Student: The target is a MalT-like TPR region domain-containing protein from Eubacteriales. What chemical problem does its site pose?

Tutor: It is a mostly helical surface where aromatic and aliphatic side chains lie among polar and charged ones. A binder must cover the greasy parts without stranding polar groups away from water. All structures and effects described here come from computation, not experiment.

Student: The target sequence is: MSKIDEFEQKIIKHGMTDEDFLEYGKLLKRVRGNLLKRQHCYTTAIQFSDEYAEQAVKLIQYGLENFEDGWFSTYTSYLYIGHIYEKARNYRKAYESYLLAKDALELNREEYVNELSKDLLWVKLHIDSFCYSAELEDYYSCYLATDEFSRAFVNSEFRLAVANIIISLHHGRTDEAKRSLAIAKEICEPHYRGKLHSILAKHKYYESLNATPESITFVKSIQI

The starting nanobody, numbered sequentially rather than by an antibody scheme, is: DVQLVESGGGLVQPGGSLRLSCAASGRGLFVNTFGWFRQAPGKAREFVVAIDVFNRTYDAVSLEGRFTISRDNAKNTVYLQINSLRPEDTAVYYCASGFLEPGADPADPDEYDYWGQGTLVTVSS

Computed backbone of the complex, before any changes:
Amino acid sequence: MSKIDEFEQKIIKHGMTDEDFLEYGKLLKRVRGNLLKRQHCYTTAIQFSDEYAEQAVKLIQYGLENFEDGWFSTYTSYLYIGHIYEKARNYRKAYESYLLAKDALELNREEYVNELSKDLLWVKLHIDSFCYSAELEDYYSCYLATDEFSRAFVNSEFRLAVANIIISLHHGRTDEAKRSLAIAKEICEPHYRGKLHSILAKHKYYESLNATPESITFVKSIQI
Amino acid sequence: DVQLVESGGGLVQPGGSLRLSCAASGRGLFVNTFGWFRQAPGKAREFVVAIDVFNRTYDAVSLEGRFTISRDNAKNTVYLQINSLRPEDTAVYYCASGFLEPGADPADPDEYDYWGQGTLVTVSS
């Protein structure tokens, strides 16, 4: 096992101090190429991010700041920062990071933009307390443009269903909202079990200013 | 390099449950995505479930939530819990591991660099 591998195993177990950042910087000098240096940073960071989220983000940012490289490692770095913040339930910082990941993409990368819309949609919903926004509808459209099998996962179907409830209620499409609610209840992610009613109740207060009487009646009738 | 060894297969009755294990060994430097695939006789290899570096799971909707992946990092072991077993679940189950870059499809077997030898699950009365 190389010296850098041994050091990475240590910080995966214990996180990183300021002294560890200095030592890691010295070890990274021996790695050939800025792409690989960045890869060392973000692949190591994600292995300890559950317990040390701030330190993990700092390590990825260190790679971004010190080792200039192309669009893909820049996109991956910001995407991973977004995932770390999302898991820590810091949805605003997750969203900001995903927007930076989007900025790293060039024209002709529509596939990556559409895939990233999955992440943007979900964190935006949390920031907006599951209320309608025009951005939500844009992200939803891009998410639908992904491959068929990209939407065939349980988490993808649940999140699309939740977004469509909110979008449909905003536009007065009560029948469509009912169909999406049935899907969301059946395939509800574990974290959101028992919380779906509370999520939709917040929508009720927001939509009272913009909703049809039928939509308001439907929201009041929801049992979860 | 990474080496994967599946265990826990066997003969079970319909409606039963089974827990498969995948012991990973090797360098352990990179956190990989782990996937479970299965192959019934005369059929193509089929994606079952995956878990990524962020512990997000990718469950095939067609399997109706009967398959649950989990990871124990202390033991370098990944598990597949199979509930409500049906005769059509009879297959060789393979553990796979690979570093999947953003945008990669966890259901695509070509994204995985390392494969176990498989463990047979037979569901019959």

Each round alters the template, the best binder so far. What's the likely effect of histidine in place of Phe54 and phenylalanine in place of Pro102?

Tutor: Likely a large loss in binding. In the template, CDR2's Phe54 rests against target Ile46, Tyr80 and His83, and CDR3's Pro102 against target Thr76, Leu79 and Tyr80. The variant has no reliable pose. Histidine may be too polar, or phenylalanine too bulky.

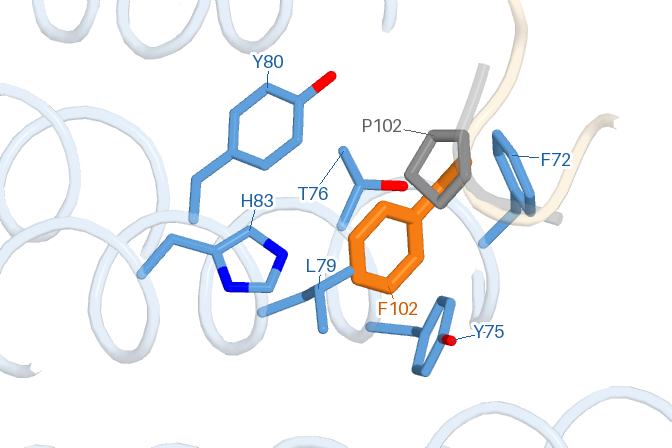
Phenylalanine (orange) in place of binder Pro102 (gray), with target residues including Thr76, Leu79 and Tyr80 in blue. Dashes in these pictures mark polar contacts in a single prediction; the description keeps to bonds found in a majority of the models.

Student: How should tryptophan in place of Phe30, with tyrosine in place of Leu100, rank?

Tutor: Far below the template in predicted binding. CDR1's Phe30 only grazes target Thr43 and Gln47, and CDR3's Leu100 grazes target Tyr80. Such light contacts don't explain the drop, and the variant cannot be placed confidently.

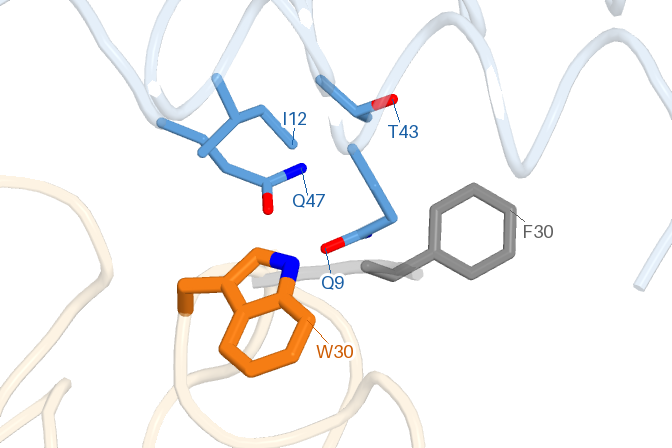
Tryptophan in place of binder Phe30, near target Thr43 and Gln47.

Student: Does the binder gain or lose affinity with lysine in place of Arg56 and isoleucine in place of Tyr58?

Tutor: It is predicted to lose a great deal. In CDR2, Arg56 hydrogen-bonds to target His83 and forms a salt bridge with target Asp119, while Tyr58 lies against target Phe153. No dependable pose emerges, but the flat guanidinium, the aromatic ring or both may be hard to replace.

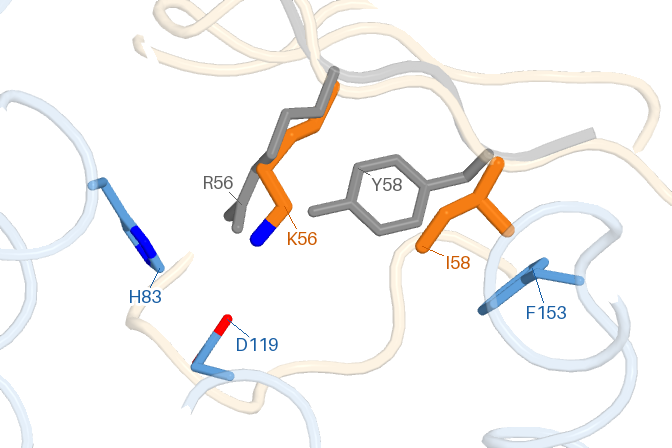
Lysine and isoleucine in place of binder Arg56 and Tyr58, with target His83, Asp119 and Phe153.

Student: What outcome is expected from methionine in place of Phe54 and tyrosine in place of Phe99?

Tutor: Binding is likely much impaired. Phe54's ring leaves its hydrophobic patch, and CDR3's Phe99, which sits against target Thr43, acquires a hydroxyl. Either could disturb the fit, but the variant's placement is too uncertain to tell.

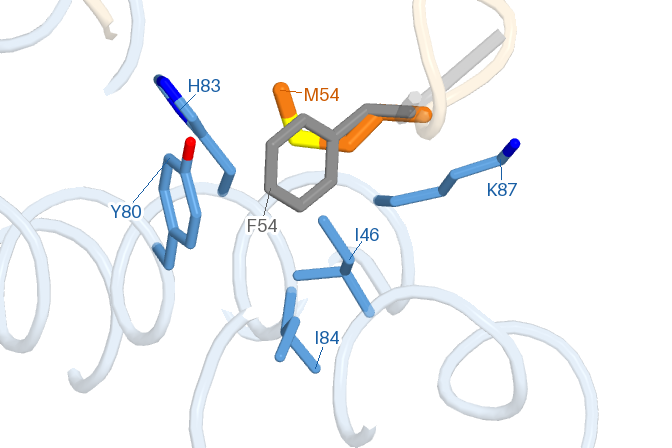
Methionine in place of binder Phe54, near target Ile46, Tyr80 and His83.

Student: Is binding better or worse with asparagine in place of Gly28 and arginine in place of Phe30?

Tutor: Better, by prediction. Where phenylalanine made glancing contact, Arg30 lies along target Gln47, hydrogen-bonds to its backbone and forms a salt bridge with target Glu51. Asn28 brushes that glutamine, whereas glycine had no steady partner. Polar groups seem to suit this part of CDR1, and both substitutions enter the template.

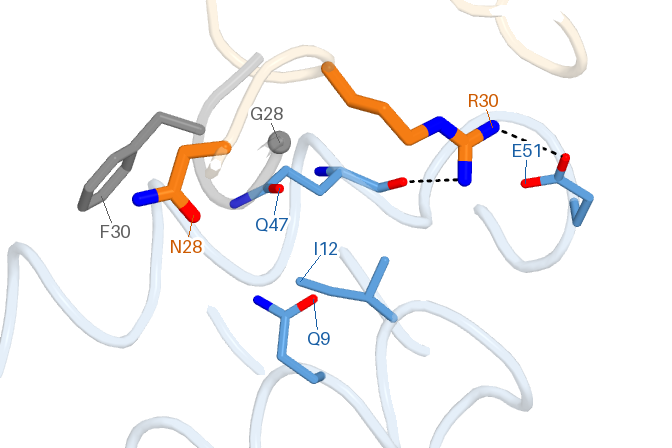
Asparagine and arginine in place of binder Gly28 and Phe30, near target Gln9, Gln47 and Glu51.

Student: What's the likely effect of lysine in place of Arg30 and methionine in place of Glu101?

Tutor: Likely a large loss in binding. Lys30 still meets target Gln47 but lacks the hydrogen bond and salt bridge. CDR3's Met101 contacts target Phe72 as glutamate did. This suggests that charge alone is insufficient at position 30, though methionine may contribute to the loss.

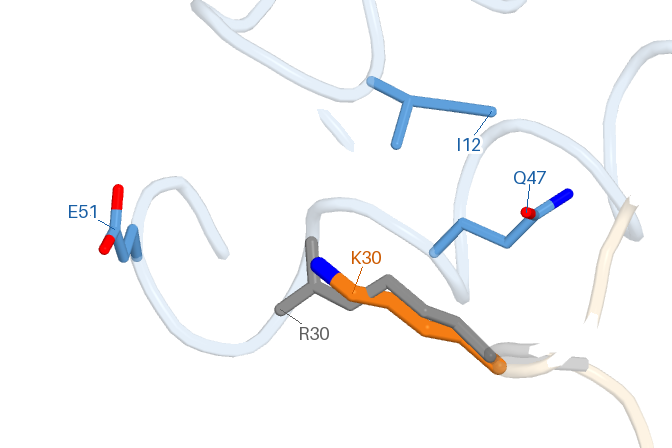
Lysine in place of binder Arg30, with target Ile12, Gln47 and Glu51.

Student: Where does methionine in place of Asp59, with glutamate in place of Asp105, rank?

Tutor: About level with the template in modelled binding, so neither is kept. CDR2's Met59 stays against target Val154 but loses the hydrogen bond between their backbones. In CDR3, Asp105's contact with target Phe149 gives way to light touches on target Phe149, Ser150 and Phe153. Together these losses appear tolerable.

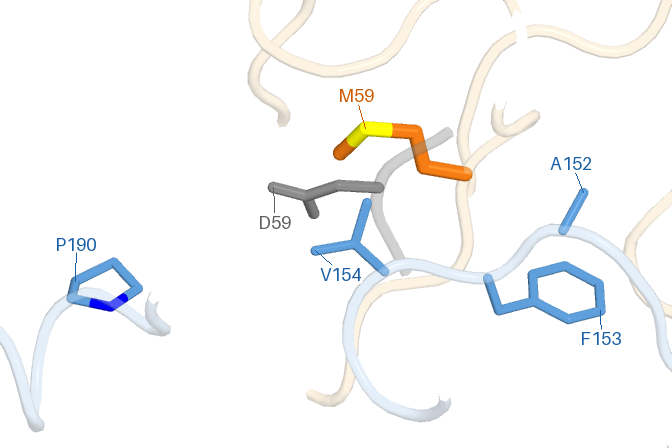
Methionine in place of binder Asp59, near target Phe153 and Val154.

Student: Is affinity gained or lost with aspartate in place of Leu100 and asparagine in place of Asp105?

Tutor: A large loss is predicted. Asp100 skims target Tyr80 as leucine did, and Asn105 loosens against target Phe149. Farther away, binder Arg30 loses its hydrogen bond and salt bridge, and binder Val31 leaves target Ile46. A charge replacing a hydrophobic group may unsettle the wider fit.

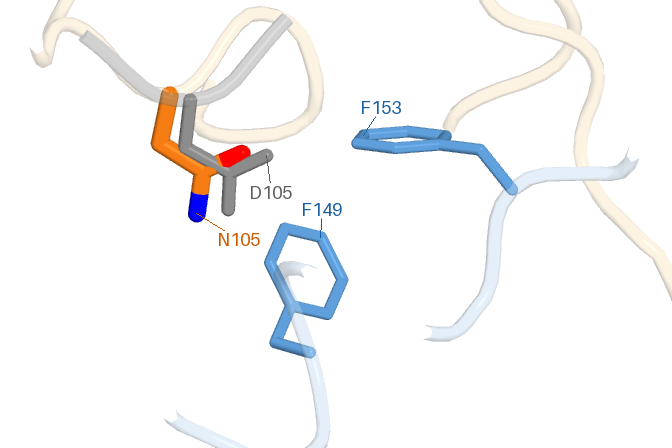
Asparagine in place of binder Asp105, with target Phe149 and Phe153.

Student: Give me the expected outcome of arginine in place of Thr57, again with asparagine in place of Asp105.

Tutor: Binding is likely improved, and both are carried forward. CDR2's Thr57 had a backbone hydrogen bond to target Asn155, while Arg57 here only brushes target Asn155 and Pro190. Asn105 holds the contact with target Phe149, and binder Ala107 joins it. That added packing may help, but neither substitution can be credited alone. Asn105's presence here makes Asp100 the likelier cause of the previous loss.

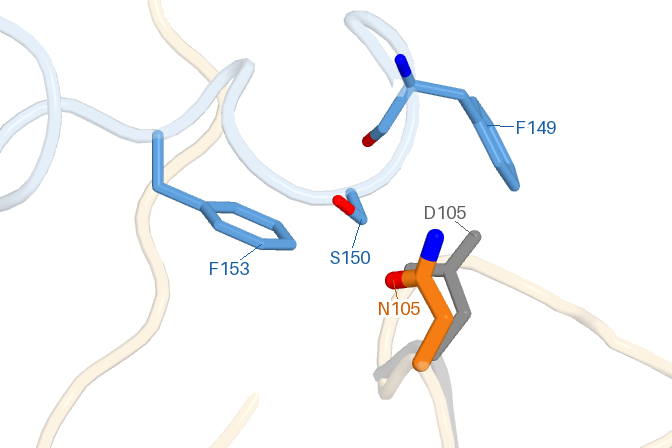
Asparagine in place of binder Asp105, with target Phe149, Ser150 and Phe153.

Student: Is binding better or worse with glycine in place of Val31 and methionine in place of Phe54?

Tutor: Worse, as modelled. CDR1's Val31 nestles against target Thr43, Ile46 and Gln47, whereas glycine hardly reaches the glutamine. Met54 trades target Tyr80 for Ile84, and binder Pro102 loses target Tyr75. Thinner hydrophobic packing is a plausible cause.

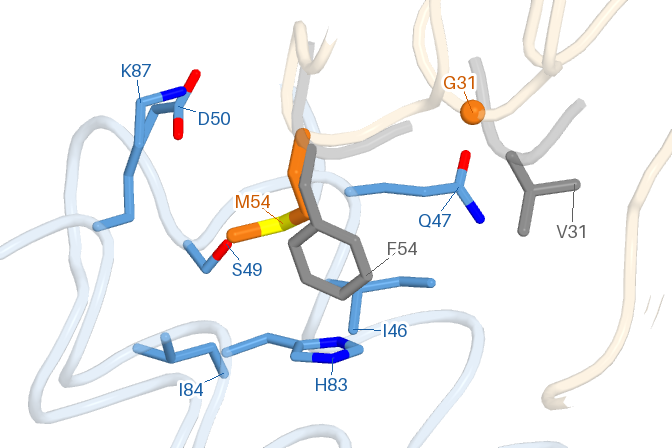
Glycine and methionine in place of binder Val31 and Phe54, near target Ile46, Gln47, His83 and Ile84.

Student: What's the likely effect of proline in place of Val53?

Tutor: Likely a gain in binding, and it joins the template. Valine leaned on target Ile46, while proline only grazes target Ile46 and Lys87. Yet binder Asn28 now settles against target Gln47 and hydrogen-bonds to it. Proline restricts the backbone, so it may favor a CDR2 shape that seats CDR1 better.

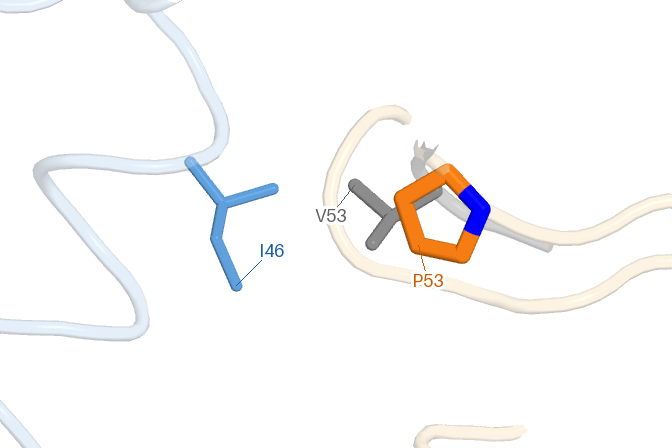
Proline in place of binder Val53, beside target Ile46.

Student: How should lysine in place of Arg27, with lysine in place of the binder's Glu111, rank?

Tutor: About level in predicted binding, so the template stands. CDR1 loses Arg27's salt bridge with target Asp5 and Asn28's packing against target Gln47. Position 111 in CDR3 has no steady partner before or after. The bridge seems dispensable in this pairing.

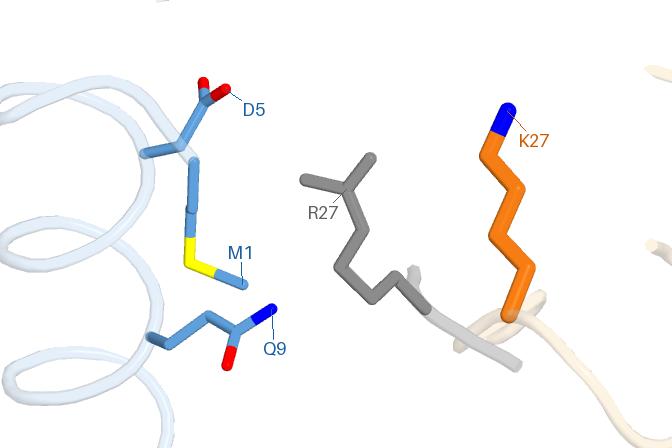
Lysine in place of binder Arg27, with target Met1, Asp5 and Gln9.

Student: Does lysine in place of binder Glu111 gain or lose affinity by itself?

Tutor: Neither, by prediction, and it is not kept. Neither side chain steadily engages the target. Binder Arg57's backbone hydrogen bond to target Asn155, present in the current template, disappears at no evident cost.

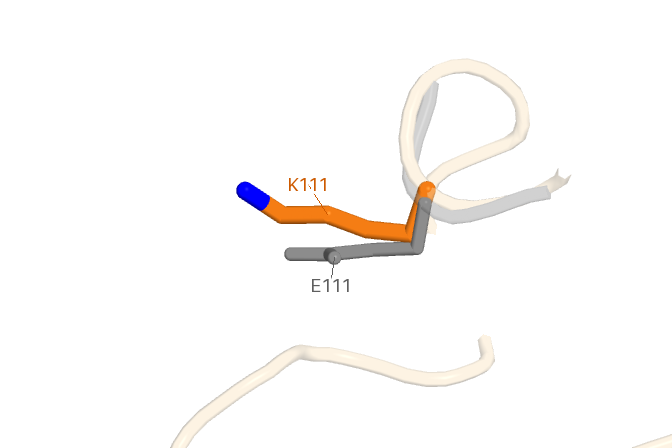
Lysine in place of binder Glu111, with no target residue close enough to draw.

Student: What outcome is expected from proline in place of Gly103?

Tutor: Binding is likely severely impaired. This CDR3 position loses its light touch on target Tyr112, and the pose shifts. Binder Ala104 picks up that tyrosine, but binder Arg30 loses both polar links, binder Val61 leaves target Ala152, and the binder's Glu111 nears the target's own Glu111, a like charge. The loop may need glycine's backbone freedom.

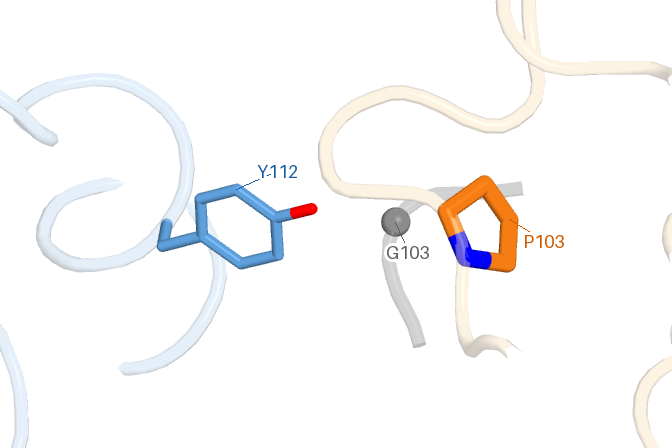
Proline in place of binder Gly103, with target Tyr112.

Student: Does isoleucine in place of Val31 leave binding better or worse?

Tutor: Neither; computed binding looks about equal, and valine stays. Both branched side chains contact target Thr43, Ile46 and Gln47, so the extra carbon apparently fits without adding much.

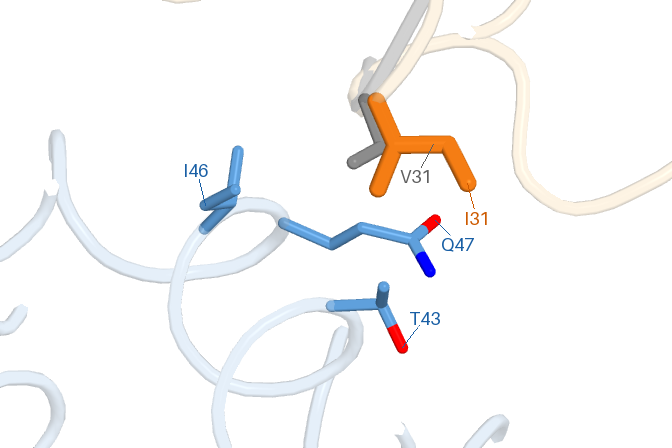
Isoleucine in place of binder Val31, with target Thr43, Ile46 and Gln47.

Student: What's the likely effect of lysine in place of Leu29?

Tutor: Likely a large loss in binding. Leucine merely skims target Gln47, and lysine skims target Gln9 as well. However, its CDR1 neighbors Asn28 and Arg30 both lose their hydrogen bonds to target Gln47. Leucine may brace the loop in a way a charged side chain cannot.

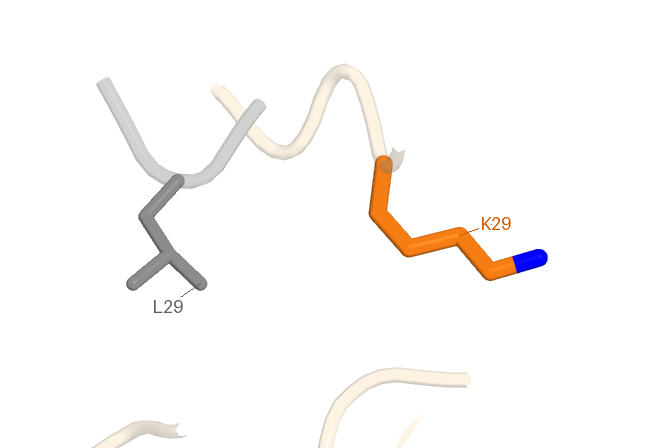
Lysine in place of binder Leu29, with no target residue close enough to draw.

Student: Where does tyrosine in place of Arg30, with phenylalanine in place of Glu101, rank?

Tutor: Below the template in expected binding. Tyr30 rests on target Ile12 and Gln47 but forms neither of arginine's polar links, and Phe101 meets target Phe72 more loosely than glutamate did. Either change could account for the decline.

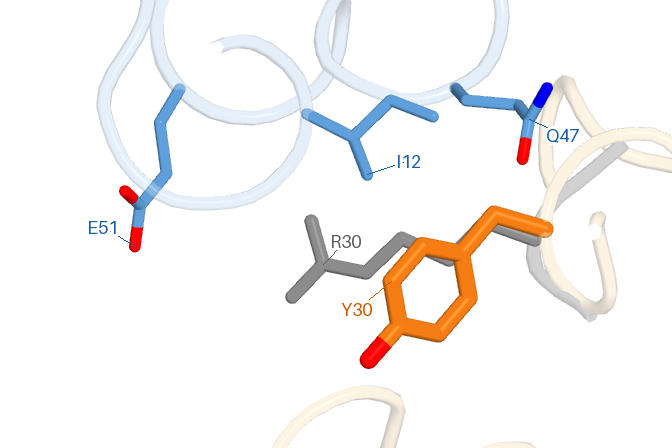
Tyrosine in place of binder Arg30, with target Ile12, Gln47 and Glu51.

Student: Which design is best overall?

Tutor: The one carrying Asn28, Arg30, Pro53, Arg57 and Asn105. Its predicted binding is far better than the start's, and its interface is modelled with confidence.

Its sequence is: DVQLVESGGGLVQPGGSLRLSCAASGRNLRVNTFGWFRQAPGKAREFVVAIDPFNRRYDAVSLEGRFTISRDNAKNTVYLQINSLRPEDTAVYYCASGFLEPGANPADPDEYDYWGQGTLVTVSS

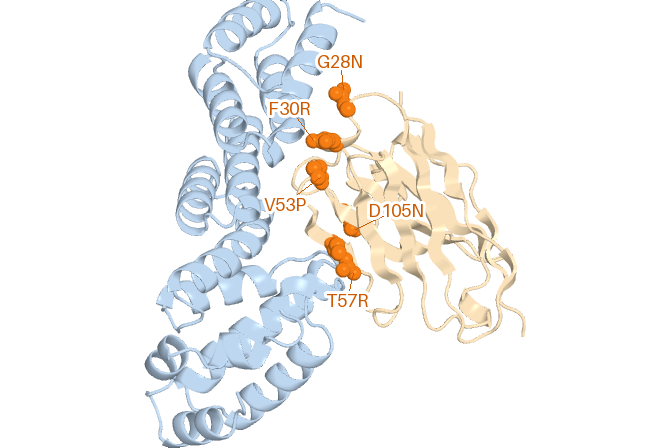
The final complex, with the target pale blue, the binder pale orange and the substituted side chains as orange spheres.

Student: What does this target want from a binder?

Tutor: In CDR1, the predictions favor Asn28 hydrogen-bonding to target Gln9 and Gln47, Arg30 linking target Gln47 and Glu51, and valine or isoleucine at 31 against target Thr43 and Ile46. They favor hydrophobic cover around target Tyr80 from binder Phe54 and Pro102, with binder Arg56 reaching target His83 and Asp119. Binder Phe47, Tyr58, Val61, Pro106 and Ala107 surround target Phe153 with aromatic and small nonpolar groups. Many of these preferences rest on paired substitutions or on contacts alone.

Loop shape appears to matter too: the predictions favor proline at binder position 53, glycine at 103 and leucine at 29, although all three hardly meet the target. They argue against proline at 103 and lysine at 29 and, less directly, against aspartate at 100, glycine at 31, or replacing Arg30 or Phe54.